A lone tryptophan stands out in a mostly helical, glutamate-rich patch of our target, a tail fiber assembly protein from an unclassified Caudoviricetes phage.

The target sequence is: MECRLMTKYYGKVGRSDFGVDSVGIPSAWDGWIEMHAPKPEAGDWYAGENGEWMYGEAPEEIKDRVMAAKSQKMRLLTEANAMINMIEQEAIETPELYVKQVYNPYTDEIDNVNEELEKWHNYRKELIRVDVEAKEIKWPELP

The binder starts as this 113-residue nanobody: DVQLQASGGGSVQAGGSLRLSCVASQNVSSFLTVGWYRQVPGSQRERVALILSDRTAYAGSVEGRFTISRDNAKNSIYLQMNNLKPEDSAVYYCRAVKGRFYWGQGTQVTVSS

This is the structural model for those sequences.
């Protein structure tokens, strides 16, 4: 009885994952699909349902990335709203800590300015504008 | 998460002094607001002293007697309490604000008449 070791290639449908099996352990690849060829070395490739490598960003990895970005954006917005509410409340209770008087040359008046509240409003505005679909997300810096 | 460890409480006679310390697990300079609150059992926590940037604010009942400070090199916030009165007796909590509220575990201050 001849024993032959044949290299097999594996992928996960819709993902960039790549596996090589030169030993032949069937249970190690549960949930994988056998590919007709090794994954191309250059560029972005993902496994198709037919065992072919497809060019482009892996659709299931895009889906995962977008879901994570949406969750992060929601957490940051919740925290920003909580900070804005706290600053507003503390500015009422302790105005000398948060509120400055600033001369306005356009109206020739003294304005009451809450710089921390302005910073957090600007941060929230930039955060709302974040494109969760982007491949590389630049999150706004905390104030 | 931010961890805050408060210490320096104890018993003292009226007119005495104590210095409370609060050590943070992160750079104190990264917080929006840091400060001290106190609570007598059965009452709400009340503001004692706060720092925002280079500004400070004190409750009227402690102004002139208490001084809040911070040391960024030691990641610490301090409350120097002078001329202590029996009504200053409470559990003192440090608080830091960084996207949410973080509280220390509290340290007991007891002032005897």
């Amino acid at each position: 009885m001849e024993c032959r070791l044949m290299t097999k290639y594996y992928g996960k449908v819709g993902r960039s994952d790549f596996g090589v099996d030169s030993v032949g352990i069937p249970s190690a690849w549960d949930g994988w699909i056998e590919m007709h060829a090794p994954k191309p070395e250059a560029g972005d490739w993902y496994a198709g349902e037919n065992g072919e490598w497809m060019y482009g960003e892996a659709p299931e990895e895009i889906k995962d990335r977008v879901m994570a970005a949406k969750s992060q954006k929601m957490r940051l917005l919740t925290e920003a709203n909580a900070m804005i509410n706290m600053i507003e409340q503390e500015a009422i209770e302790t105005p000398e800590l948060y509120v400055k008087q600033v001369y306005n040359p356009y109206t020739d008046e003294i304005d009451n300015v809450n710089e921390e509240l302005e910073k957090w409003h600007n941060y929230r505005k930039e955060l709302i504008r974040v494109d969760v679909e982007a491949k590389e997300i630049k999150w706004p810096e905390l104030p | 998460d931010v961890q805050l460890q408060a210490s320096g409480g104890g018993s003292v006679q009226a007119g005495g002094s104590l210095r409370l310390s609060c050590v943070a697990s992160q750079n104190v300079s990264s917080f929006l607001t840091v400060g001290w609150y106190r609570q007598v059992p059965g009452s709400q926590r009340e503001r004692v002293a706060l720092i925002l940037s280079d500004r400070t604010a004190y409750a009227g009942s402690v102004e002139g007697r208490f001084t809040i400070s911070r040391d960024n090199a030691k990641n610490s916030i301090y409350l120097q309490m002078n001329n202590l009165k029996p009504e200053d007796s409470a559990v003192y909590y440090c608080r830091a604000v960084k996207g949410r509220f973080y509280w220390g575990q509290g340290t007991q201050v007891t002032v005897s008449s």

Every structure and every change in binding here is computed, not measured. Numbering runs sequentially along each chain rather than by an antibody scheme. Each step modifies the incumbent, the best design so far.

The first step evaluates L32F, in CDR1. This binder is predicted to bind more weakly than the starting design, which stays the incumbent. Neither settles into a reliable position on the target, so there are no contacts to explain the difference.

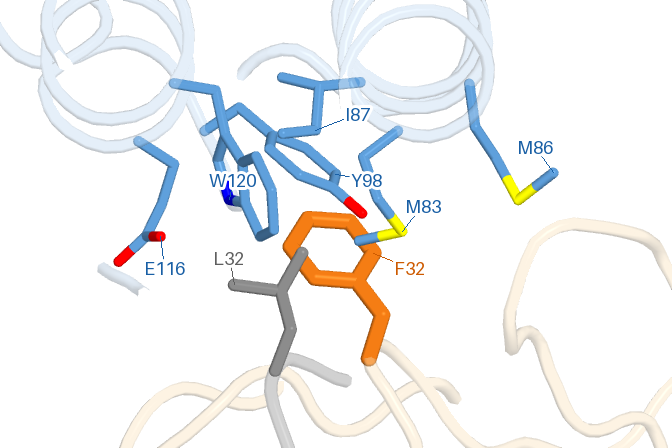
L32F near target M83, I87 and Y98, with the old side chain gray, the new one orange and target residues blue. In every panel, a dashed line is a polar contact in that particular model; the text follows the consensus of the predictions, so the two can differ.

The G99F variant, altered in CDR3, is predicted to engage the target far more strongly than the incumbent does. A defined complex now emerges, with the phenylalanine against target E79, M83 and the tryptophan, W120. The ring may help by burying nonpolar surface, and losing glycine may also steady the loop. The replacement is carried forward.

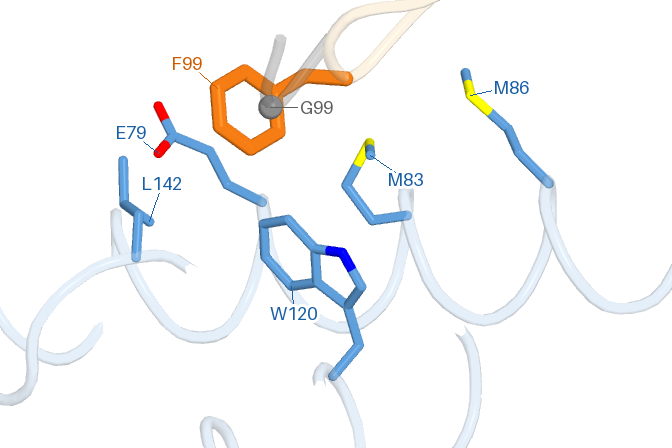
G99F with target E79, M83, M86 and W120.

With T33W, in CDR1, predicted binding drops sharply. The threonine hydrogen-bonds to target Y98, whereas the tryptophan variant cannot be placed with confidence. An indole is probably too large for this spot, and T33 stays.

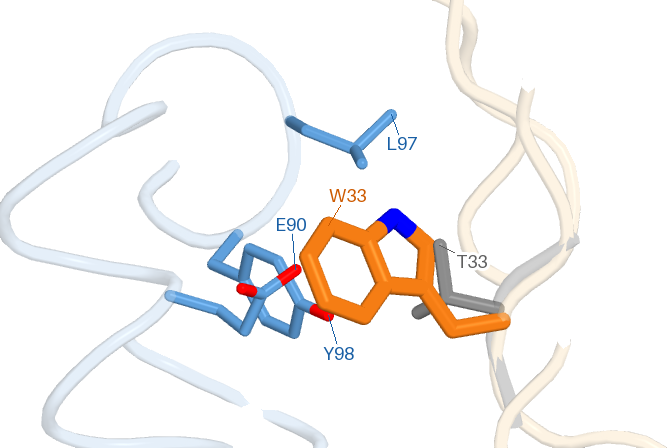
T33W laid onto the earlier design's pose, beside target E90, L97 and Y98.

Next comes F99S, and this binder is expected to bind about as strongly as the incumbent. Serine gives up the ring's packing and only grazes target A82, M83 and M86. Elsewhere, binder L32 shifts from target M83 to Y98, binder L50 meets target T94, and binder R47 hydrogen-bonds to the backbone of target E93. These gains may compensate, so the ring appears dispensable. With no advantage to serine, F99 remains.

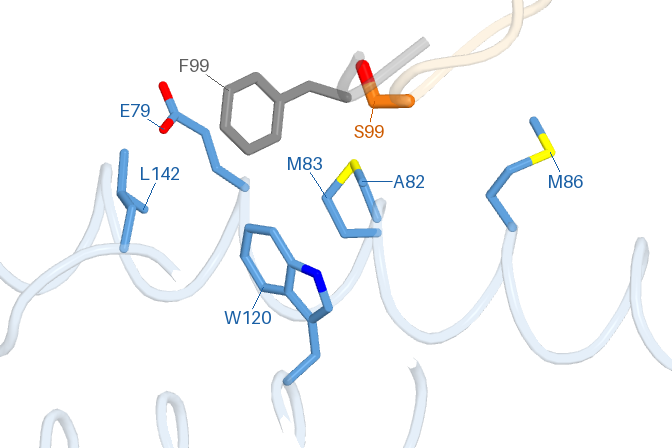
F99S among target E79, A82, M83, M86 and W120.

The variant combining L50P, I51V and L52S in CDR2 engages the target less strongly in the model, and is set aside. Position 50 still rests on target L97, and V51 now brushes it. Position 52 keeps target L97 and Y98 but loses E116. New contacts from binder L32 and R55 evidently do not make up the deficit. Smaller side chains or a proline-strained backbone could be responsible, but the effects cannot be separated.

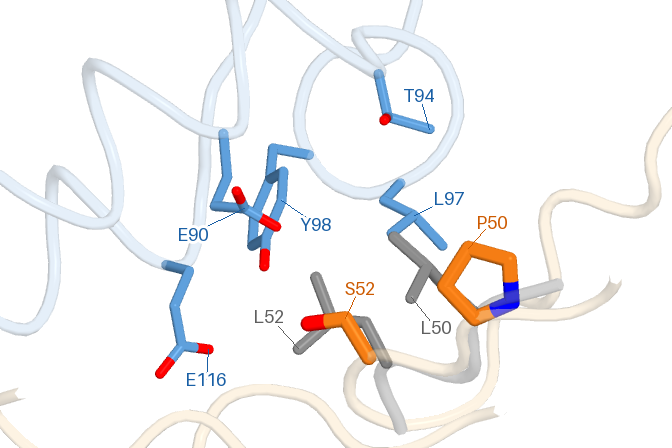
L52S and L50P with target T94, L97, Y98 and E116.

For F99N, computed binding goes down, so phenylalanine is kept. Like serine, asparagine trades packing against target E79, M83 and W120 for glancing contact with A82, M83 and M86. Binder L32 again reaches target Y98, but the gains at binder R47 and L50 are absent, which may be why these polar residues fare differently.

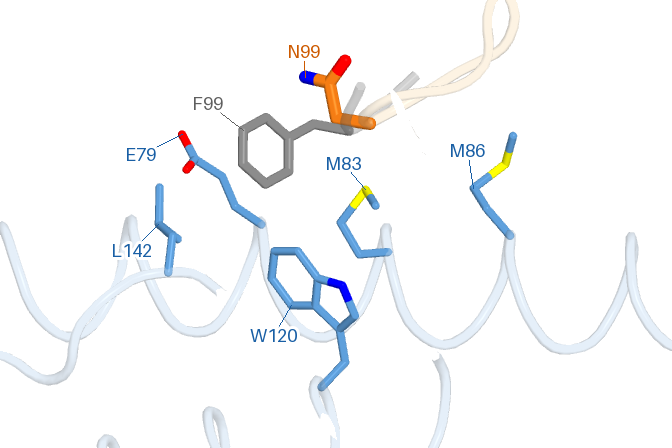
F99N beside target E79, M83, M86 and W120.

Evaluating L50F gives a binder predicted to bind more weakly than the incumbent. The leucine nestles against target L97, which the larger ring scarcely reaches. Shape seems to matter more here than hydrophobic bulk, and L50 is retained.

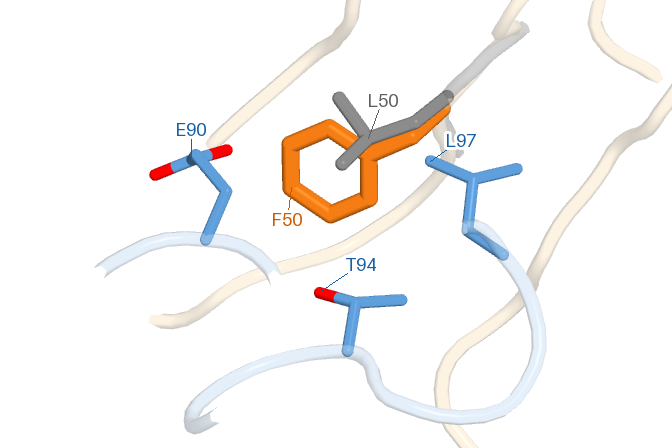
L50F with target E90, T94 and L97.

The V97L variant, in CDR3, is modelled as engaging the target more strongly, and becomes the incumbent. Both side chains lie against target M86. The visible change is at binder T33, whose hydrogen bond moves from target Y98 to E90. The longer leucine may seat the nanobody a little differently, offering that hydroxyl a charged partner.

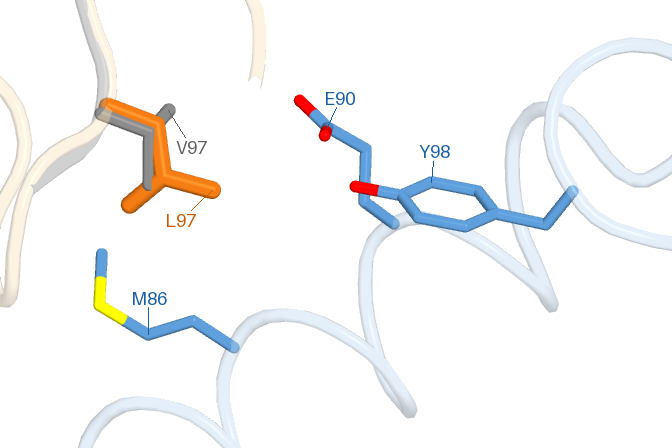
V97L near target M86, E90 and Y98.

With L32F, S53R and T56I together, predicted binding goes up, and all are carried forward. F32 keeps the leucine's contacts with target M83, I87 and E116 and adds Y98. In CDR2, where S53 had no stable partner, arginine forms a salt bridge to target E116, despite the positive target K119 nearby. Position 56 only skims target L97, before and after. The framework also joins in, with binder Y37 hydrogen-bonding to target E93 and binder R47 pairing with target E96. Fuller packing and complementary charge are plausible causes, but no single replacement can be credited, especially as L32F alone did worse in the starting design.

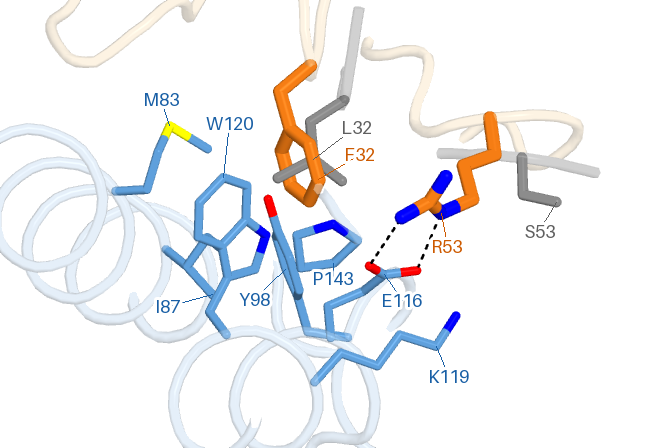
L32F and S53R with target M83, I87, Y98, E116 and K119.

The variant carrying R53S, R55Q and F99G is predicted to engage the target far less strongly, and is discarded. The nanobody docks differently. The arginines' salt bridges to target E116 vanish, S53 hydrogen-bonds to target E79, and Q55 lies against target L142. Glycine loses the ring's packing and hardly contacts target M86. Removing the charges while loosening CDR3 probably leaves too little to hold the earlier orientation.

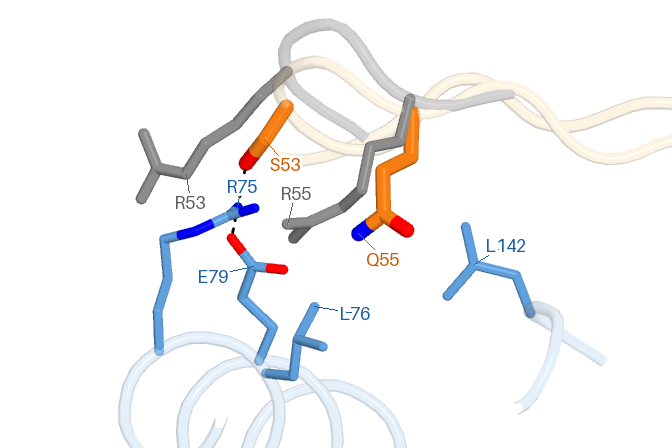
R53S and R55Q, with the old binder laid onto the new pose, near target R75, L76, E79 and L142.

The next step evaluates F32I, L52F and L97E. This binder is expected to bind far more weakly than the incumbent, which stands. Isoleucine loses target I87 and Y98, although F52 adds contact with target E116. Binder L97 had rested on target M83 and M86; glutamate keeps only M86 and brings a negative charge close to target E90. The hydrogen bonds from binder T33 to target E90 and binder Y37 to target E93 also go. Repulsion is a likely contributor, though it is not tested alone.

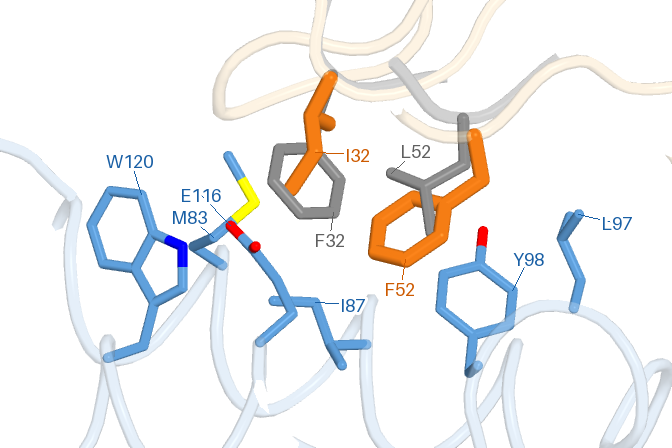
F32I and L52F with target M83, I87, L97, Y98 and E116.

The F32Y variant engages the target about as strongly as the incumbent in the prediction. Tyrosine keeps target M83, I87 and E116, exchanges Y98 for W120, and hydrogen-bonds to E116 and W120. Those bonds may merely repay the cost of stripping water from the hydroxyl. F32 stays.

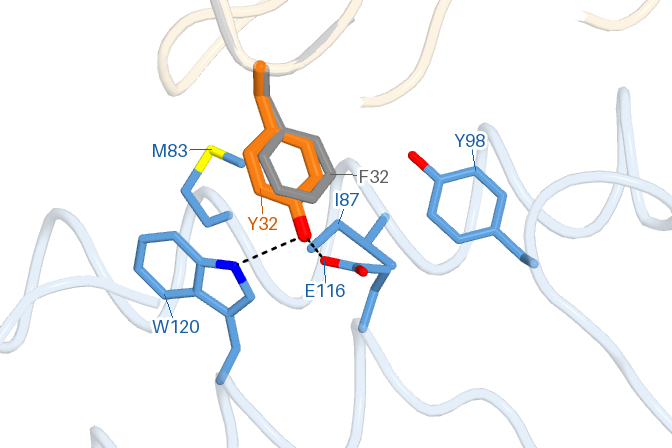
F32Y among target M83, I87, Y98, E116 and W120.

With T33I, L50F and K98L, computed binding falls steeply, and none is kept. Isoleucine cannot make the threonine's hydrogen bond to target E90. F50 abandons the leucine's packing on target E90, T94 and L97 for a faint touch on L97, and binder Y37 loses target E93. Position 98 remains at the fringe of target M83. Binder R47 gains salt bridges to target E90 and E93 without rescuing the design. The lost contacts suggest positions 33 and 50 as the cause, consistent with their earlier single replacements.

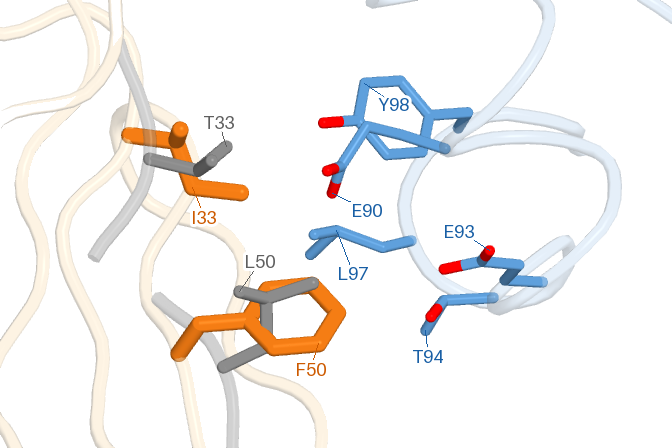
L50F and T33I with target E90, E93, T94 and L97.

Evaluating R53K, R95K and F99Y gives a binder predicted to bind about as strongly as the incumbent, which is retained. K53 preserves the salt bridge to target E116. In CDR3, K95 keeps the bridge to target E90 but not E93, and Y99 covers target E79 and M83 but not W120. Conserving charge and aromatic character seems sufficient in this combination.

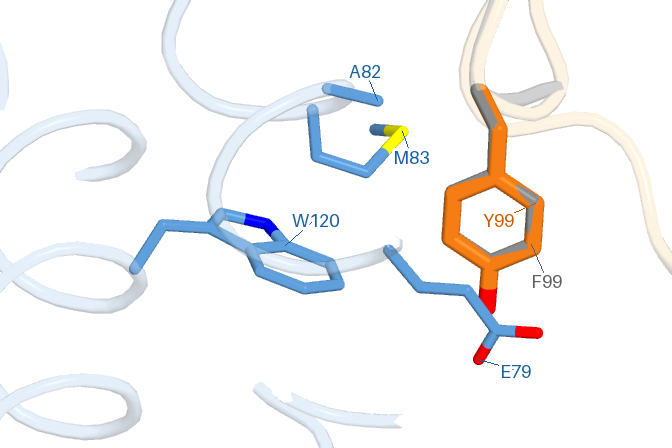
F99Y beside target E79, A82, M83 and W120.

The K98Y variant is expected to engage the target about as strongly as the incumbent does, and is not adopted. The lysine only brushes target M83 and the tyrosine finds no lasting partner, suggesting that this CDR3 position contributes little. Meanwhile, binder R55 swaps its salt bridge with target E116 for contacts with target L97 and the E96 backbone.

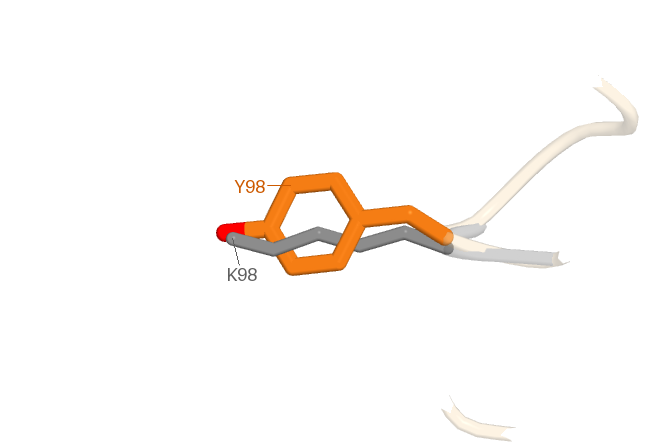
K98Y on the binder, with no target residue close enough to draw.

For T33R, predicted binding goes down a long way, and threonine stays. Arginine replaces the hydrogen bond to target E90 with a salt bridge, but binder Y37 loses target E93 and binder R47 no longer packs against target T94. The long side chain probably disturbs the neighboring interface by more than the charge pair is worth.

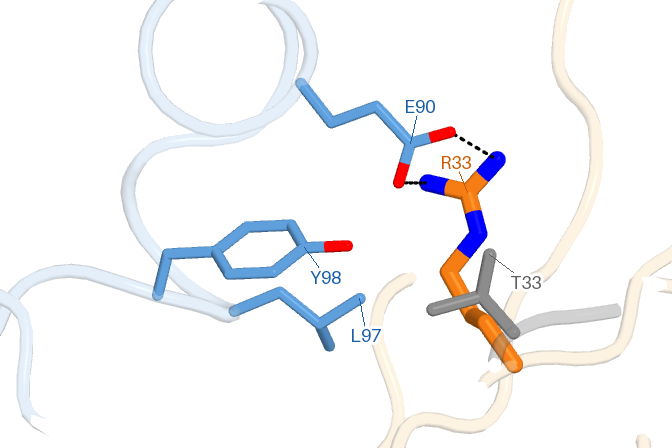
T33R with target E90, L97 and Y98.

The best design overall carries L32F, S53R, T56I, V97L and G99F. It is predicted to bind far more strongly than the start, with moderate confidence in the modelled interface.

Its sequence is: DVQLQASGGGSVQAGGSLRLSCVASQNVSSFFTVGWYRQVPGSQRERVALILRDRIAYAGSVEGRFTISRDNAKNSIYLQMNNLKPEDSAVYYCRALKFRFYWGQGTQVTVSS

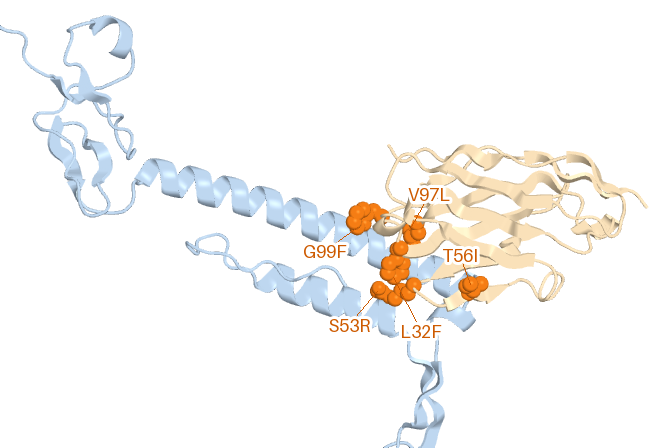
The whole final complex, with the target pale blue, the binder pale orange and side chains that differ from the start as orange spheres.

The predictions favor a binder that covers this target's nonpolar surface and complements the surrounding glutamates. Target M83, M86, I87 and W120 are met by binder positions 32, 97, 99 and 101. In the docked designs, phenylalanine or tyrosine suits 32, leucine does better than valine at 97, and the unvaried F101 rests on target M86. Phenylalanine at 99 is far better than glycine, although serine does about as well where asparagine does not. Leucines at binder 50 and 52 cover target L97 and its neighbors.

On the polar side, the models prefer a small hydrogen-bonding threonine at 33, facing target E90. The favored design also sets positive side chains at 53 and 55 against target E116, at 95 against target E90 and E93, and at 47 against target E96, with binder Y37 bonding to target E93, though none of these is tested alone. The predictions argue against bulk at 33, even with a complementary charge, against phenylalanine at 50 and glycine at 99, and, less certainly, against a negative charge at binder 97.